The target is the toxin RelG.

Target sequence: MTRKVILSRAVDRWLRKADARVARNIRDAIRWIAAAENPRVKGKALTGNLAGLWRYRVGDYRIVCRLDDAELMVLVLRVEHRSNVYRASRNQDSS

Starting nanobody, numbered sequentially along the chain: QWQLVESGGGLVQAGGSLRLSCTASGFTVSDAVIGWYRQTAGNEREWVAFISWNGVIGYADSVKGRFTISRDNAKNTVYLQMNSLKPEDTAVYYCAARPTDERDIASFRRYWGQGTPVTVSS

All structures and binding outcomes here are computed predictions, and none has been tested at the bench.

## Candidate 1: I105M

Problem: The starting nanobody is our reference. Its Ile105, in CDR3, rests against the target's Leu53, Leu77 and Arg78. What happens when I105M substitutes a longer, unbranched side chain?

Solution: Predicted binding is about the same, so the reference stands. Met105 keeps the target's Leu77 and trades the other partners for Ser8 and Leu75, while some packing elsewhere is lost. This surface seems to accept more than one hydrophobic shape.

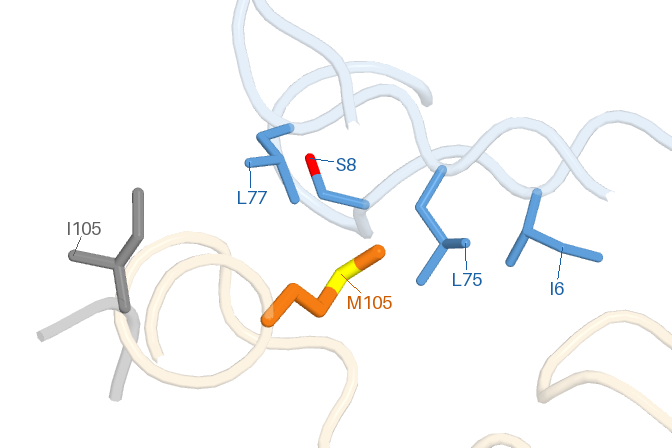
I105M near target Ile6, Ser8, Leu75 and Leu77, with the old binder laid onto the new pose (old side chain gray, new orange, target residues blue). Here and below, any dashes link polar atoms that lie close in one sampled model; the text follows the consensus of the predictions, so the two can differ.

## Candidate 2: R98F

Problem: Arg98 in CDR3 forms salt bridges with the target's Asp68 and Glu71, but also lies near its positively charged Arg66. How does the uncharged ring of R98F compare?

Solution: It underperforms in silico. Phe98 lies against the target's Arg66 and Leu75, and the binder's Phe108 loses touch with Leu75. The salt bridges were probably worth more than the new packing and the relief from repulsion.

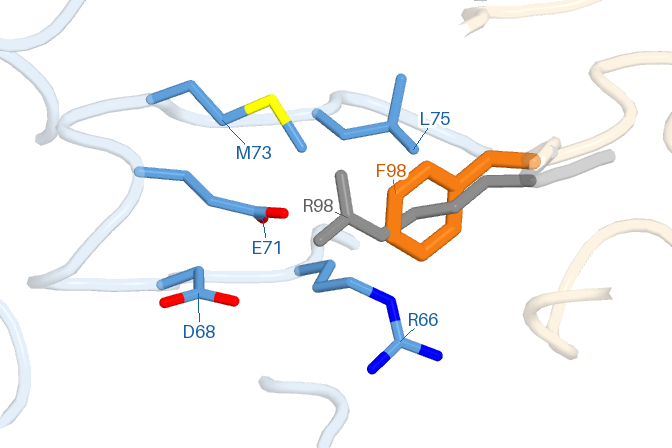
R98F with target Arg66, Asp68, Glu71, Met73 and Leu75.

## Candidate 3: R103K

Problem: Arg103, also in CDR3, has no consistent partner on the target. Does it matter if R103K exchanges one basic side chain for another?

Solution: The prediction hardly moves, and arginine stays. Lys103 finds no lasting partner either, so there is presumably little to gain or lose when the charge is preserved.

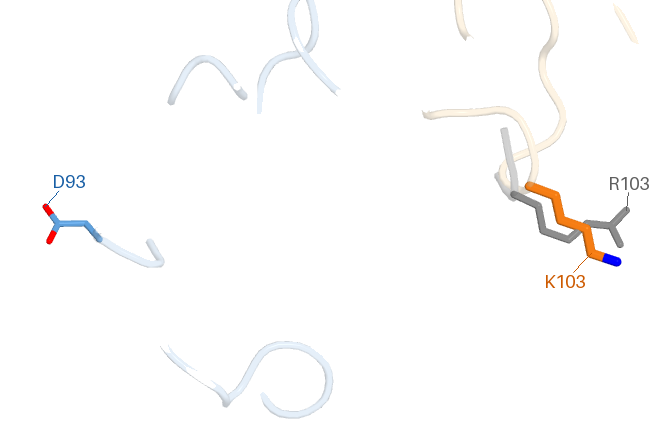
R103K with target Asp93.

## Candidate 4: V33L

Problem: Val33 in CDR1 touches Ile6 on a target strand. What would you expect from the extra carbon of V33L?

Solution: Predicted binding is stronger, and this candidate becomes the reference. Leu33 still meets the target's Ile6 and also reaches Met73, which suggests that it fills this hydrophobic patch more completely. Elsewhere, the binder's Arg110 gains a salt bridge to the target's Asp68.

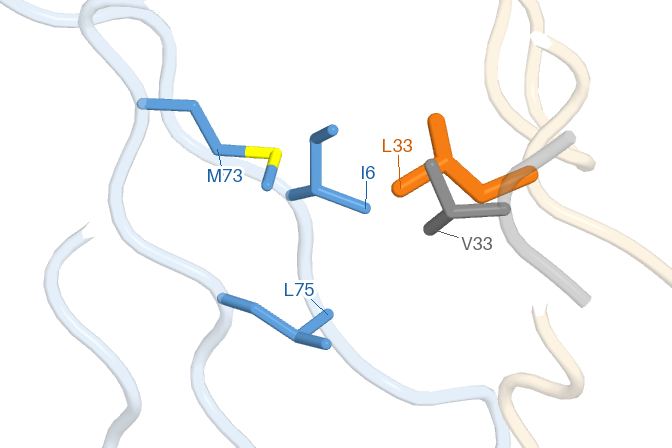
V33L with target Ile6, Met73 and Leu75.

## Candidate 5: T28S

Problem: Thr28 in CDR1 makes no sustained contact with RelG. T28S removes its methyl group and keeps the hydroxyl. Will the interface notice?

Solution: The candidate is roughly level with the reference in silico and is not carried forward. Ser28 is likewise unengaged, which may explain the tolerance. The binder's Ile105 picks up the target's Leu53, while the bridge from binder Arg110 to target Asp68 disappears, so that bridge looks dispensable.

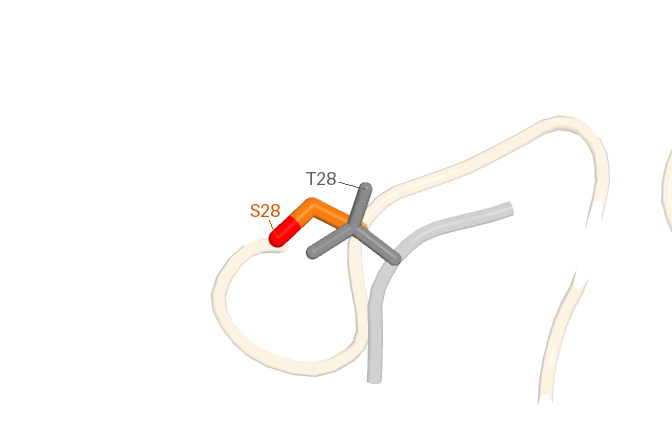
T28S, with no target residue near enough to draw.

## Candidate 6: V56M

Problem: Val56 in CDR2 sits against the target's Lys4 and Ile6. What does the longer reach of V56M do here?

Solution: Predicted binding is much weaker. Met56 retains the target's Ile6 but loses Lys4, and the binder's Arg110 again lets go of Asp68. A compact, branched side chain may fit this strand surface more snugly than flexible methionine.

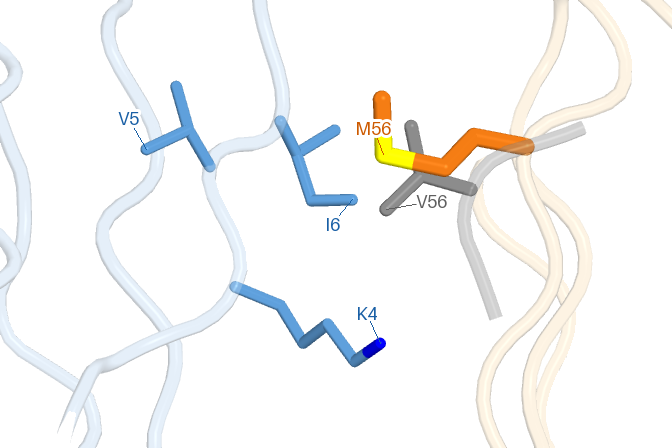
V56M with target Lys4, Val5 and Ile6.

## Candidate 7: S52P

Problem: Ser52 in CDR2 also touches the target's Ile6. S52P replaces its hydroxyl-bearing side chain with a ring that constrains the backbone. How does the candidate fare?

Solution: It underperforms by a wide margin in silico. Pro52 still contacts Ile6, but the binder's Val56 parts from the target's Lys4, and Arg110 from Asp68. The loop may need serine's small size or hydrogen bonding to hold its shape.

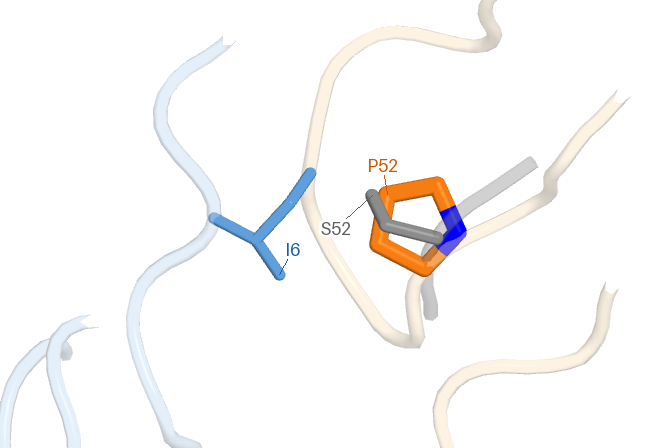
S52P with target Ile6.

## Candidate 8: F50K

Problem: Phe50 in CDR2 spans the target's Lys4, Ile6, Glu71 and Met73. With both charged and hydrophobic neighbors, which way does F50K go?

Solution: Toward far weaker predicted binding. Lys50 keeps the target's Ile6 and Met73 and hydrogen-bonds to the backbone of Glu71, but forms no salt bridge. Packing against Lys4 and Glu71 is gone, as is the link from binder Arg110 to Asp68. A thin, charged chain is probably a poor substitute for a broad ring over this patch.

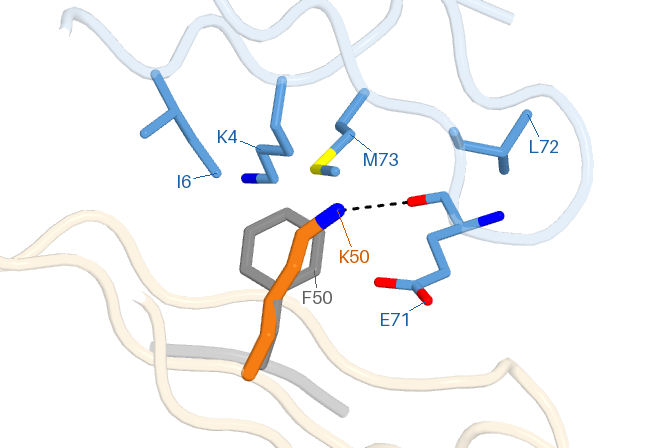
F50K with target Lys4, Ile6, Glu71, Leu72 and Met73.

## Candidate 9: F108Y

Problem: In the reference, Phe108 of CDR3 leans on the target's Arg66 and Leu77. What follows when F108Y adds a hydroxyl to the ring?

Solution: Computed binding is essentially unchanged, and phenylalanine stays. Tyr108 keeps the target's Arg66 but not Leu77. Within the binder, Ile105 gains contact with target Leu53, Tyr37 loses its packing against target Glu71, and Arg110 loses its bridge to Asp68. Either aromatic ring appears adequate beside Arg66.

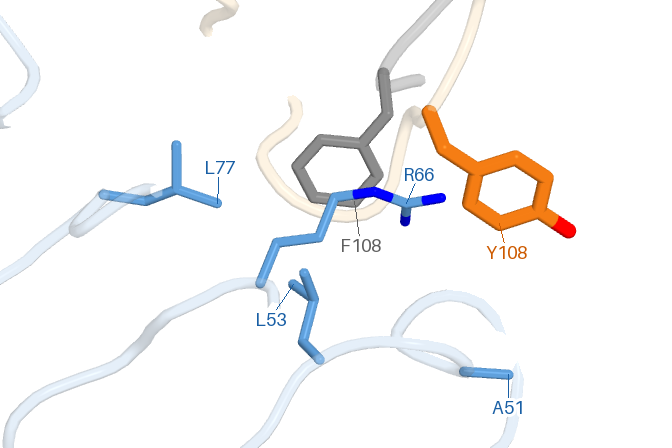
F108Y with target Ala51, Leu53, Arg66 and Leu77.

## Candidate 10: S52T

Problem: Return to the binder's Ser52, beside the target's Ile6. S52T preserves the hydroxyl and adds a methyl group. What is your prediction?

Solution: Modeled binding is much weaker. Thr52 still touches Ile6, and the binder's Ile57 gains a backbone hydrogen bond to the target's Lys4, while Arg110 releases Asp68. These contacts do not explain so large a drop. Taken with the proline result, it suggests that this position has little room for anything bigger than serine.

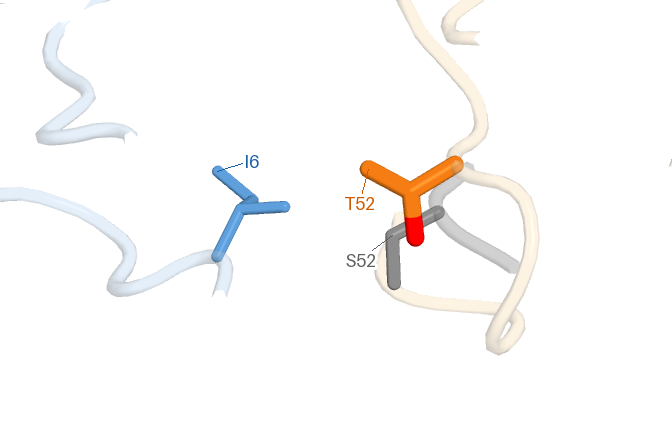
S52T with target Ile6.

## Candidate 11: G58Y

Problem: Gly58 in CDR2 only grazes the target's Lys4. What comes of placing a large aromatic side chain there with G58Y?

Solution: The candidate underperforms the reference in silico. Tyr58 lies against the target's Lys4 and Ile6 and hydrogen-bonds to the backbone of Val5. However, the binder's Phe50 loses Ile6, its Val56 loses Lys4, and its framework Trp47 switches from target Glu71 to Lys4. The tyrosine seems to win its contacts at its neighbors' expense.

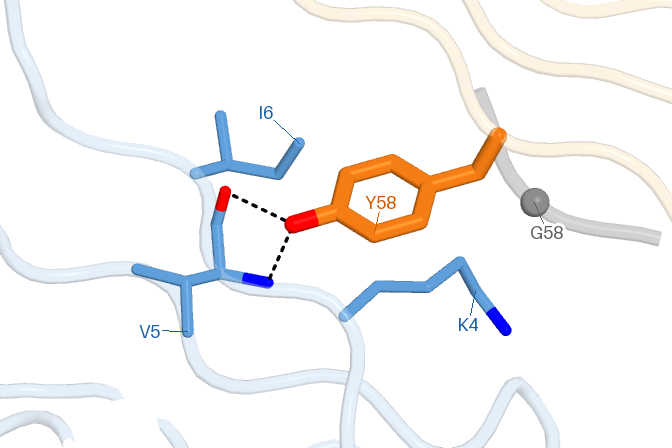
G58Y with target Lys4, Val5 and Ile6.

## Candidate 12: R98W

Problem: The binder's Arg98 pairs with the target's Asp68 and Glu71. R98W offers a bulky, neutral ring system that can donate a hydrogen bond. How does that exchange turn out?

Solution: Predicted binding falls sharply. The model settles on no reliable arrangement of the complex, so no new contacts can be described. Loss of the positive charge, perhaps compounded by bulk, is a plausible cause.

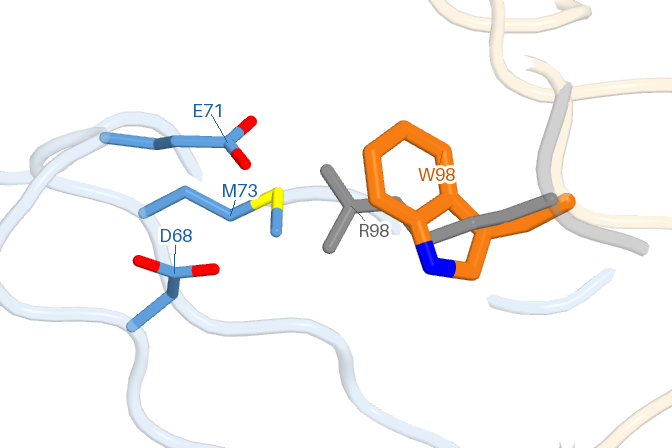
R98W laid onto the earlier design's pose, with target Asp68, Glu71 and Met73.

## Candidate 13: S30T

Problem: In the current reference, Ser30 of CDR1 has no persistent contact with the target. Does the added methyl group of S30T make a difference?

Solution: It does: the candidate outperforms in silico and becomes the reference, carrying V33L with it. Thr30 makes a backbone hydrogen bond to Arg9 on a target helix. Serine made that bond in the starting design, so threonine may simply steady a loop shape that allows it.

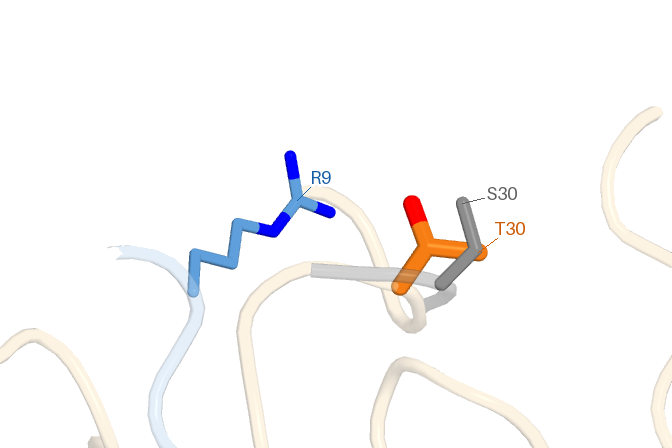
S30T with target Arg9.

## Candidate 14: T100D

Problem: Thr100 in CDR3 contacts the target's hydrophobic Leu75. What happens when T100D puts a negative charge there?

Solution: Predicted binding strengthens, and T100D joins the reference. Asp100 leaves Leu75 and settles against the target's Ser8 and Arg9, forming a salt bridge with Arg9 and a hydrogen bond to its backbone. This pairing probably outweighs the accompanying loss of the bond from binder Thr30 to the same arginine.

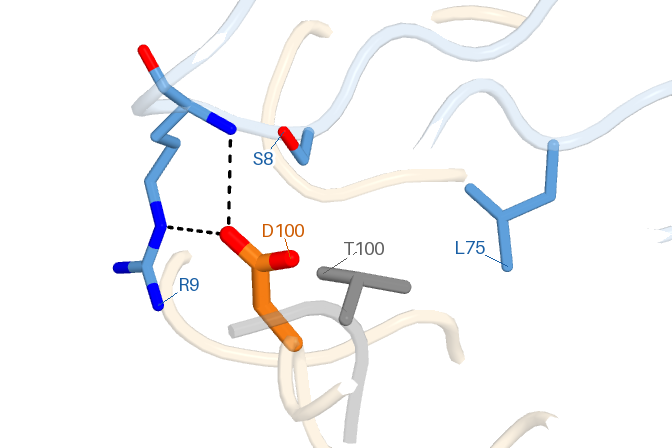
T100D with target Ser8, Arg9 and Leu75.

## Candidate 15: D100E

Problem: The binder's Asp100 now engages the target's Ser8 and Arg9. D100E keeps the charge on a side chain one carbon longer. Does length matter?

Solution: The two perform about equally in silico, so aspartate remains. Glu100 reproduces the packing, the salt bridge and the hydrogen bond to the Arg9 backbone. Charge appears to count for more than exact reach, perhaps because the arginine is itself flexible.

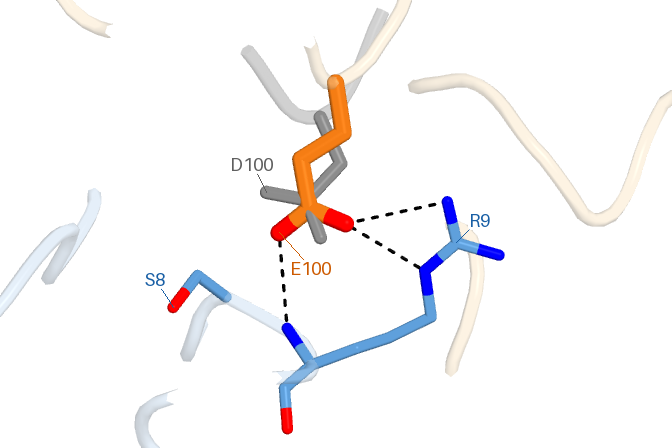
D100E with target Ser8 and Arg9.

## Candidate 16: S107A

Problem: Ser107 lies among interface residues of CDR3 but has no regular target contact of its own. What does removing its hydroxyl with S107A do?

Solution: Predicted binding holds steady, and the reference is unchanged. Ala107 does not engage the target either, and the hydroxyl seems unnecessary for supporting the loop.

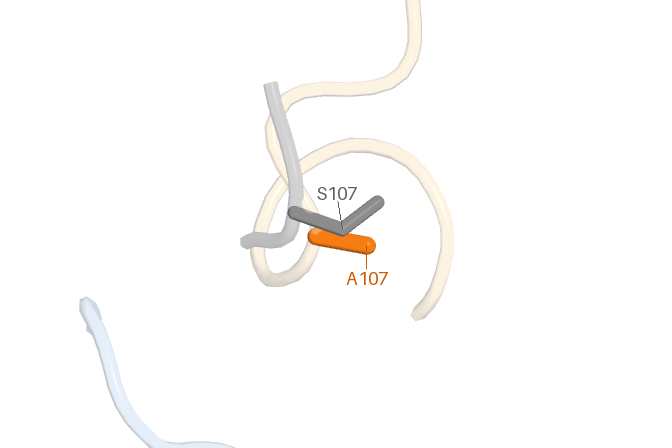
S107A, with no target residue close enough to show.

## Candidate 17: E102G

Problem: In the reference, Glu102 of CDR3 forms a salt bridge with the target's Arg78. E102G removes the side chain and frees the backbone. How does the complex respond?

Solution: Binding is predicted to be far weaker. Gly102 has no lasting target contact, and the binder shifts position. Its Trp53, Asp100 and Ala106 lose contacts with the target's Arg9, Ser8 and Arg66, respectively. Its Ile105 reaches target Val64, and its Arg98 presses against the like-charged Arg66. The lost bridge and the added flexibility could both contribute, and this mutation cannot separate them.

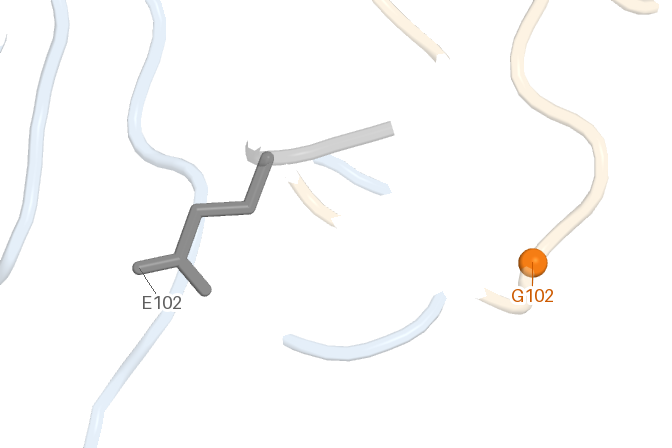
E102G, with the old binder laid onto the new pose and no target residue near enough to draw.

## Candidate 18: R98I

Problem: The binder's Arg98 still bridges to the target's Asp68 and Glu71. What about R98I, which is hydrophobic but smaller than the aromatic replacements?

Solution: It underperforms heavily in silico, and arginine stays. Ile98 makes no stable target contact. The binder's Phe108 gains the target's Asp68 and Met73, while its Asp100 loses Ser8. Phenylalanine, tryptophan and isoleucine differ in shape but all lack a charge, which points to the missing salt bridges as the shared cause.

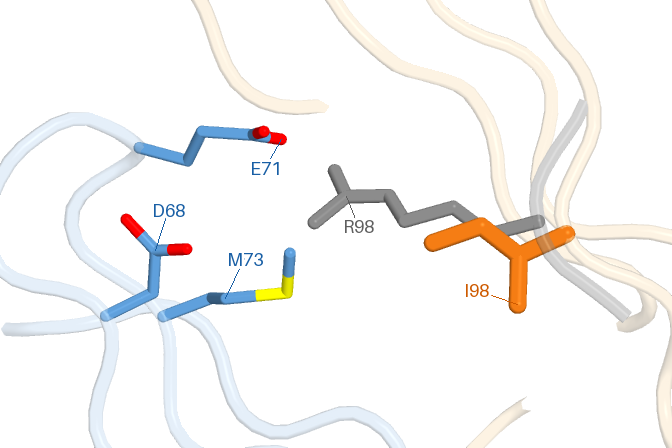
R98I with target Asp68, Glu71 and Met73.

## The final reference

Candidate 14 ranks highest overall. It combines S30T, V33L and T100D, and its predicted binding is much stronger than that of the starting nanobody.

Final sequence: QWQLVESGGGLVQAGGSLRLSCTASGFTVTDALIGWYRQTAGNEREWVAFISWNGVIGYADSVKGRFTISRDNAKNTVYLQMNSLKPEDTAVYYCAARPDDERDIASFRRYWGQGTPVTVSS

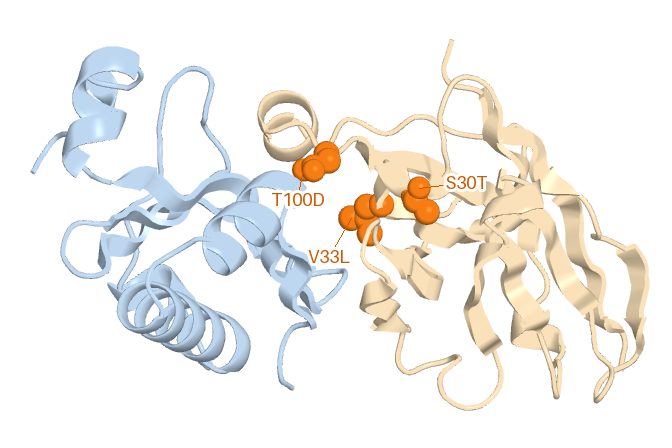
The final complex, with the target pale blue, the binder pale orange and the side chains that differ from the start as orange spheres.

## What does RelG want from a binder?

The predictions favor closely fitted hydrophobic cover over the target's Ile6 and Met73. The binder supplies it with leucine at 33 and an aromatic ring at 50, flanked by a small serine at 52 and a compact valine at 56. Its Trp53 lies along target residues 6 to 9, and its framework Tyr37 and Trp47 meet Glu71, although none of these three was varied.

Around that patch, the models favor complementary charges: arginine at binder position 98 for the target's Asp68 and Glu71, either acidic residue at 100 for Arg9, which binder Asp31 also engages, and glutamate at 102 for Arg78. Threonine is preferred to serine at 30, though the final contacts do not show why. Binder positions 105 and 108 accept the similar hydrophobic or aromatic residues tried, and conservative mutations at 28, 103 and 107 matter little.

The predictions argue against hydrophobic replacements at 98, glycine at 102, lysine at 50, and larger side chains at 52, 56 or 58, even when they bring new contacts of their own.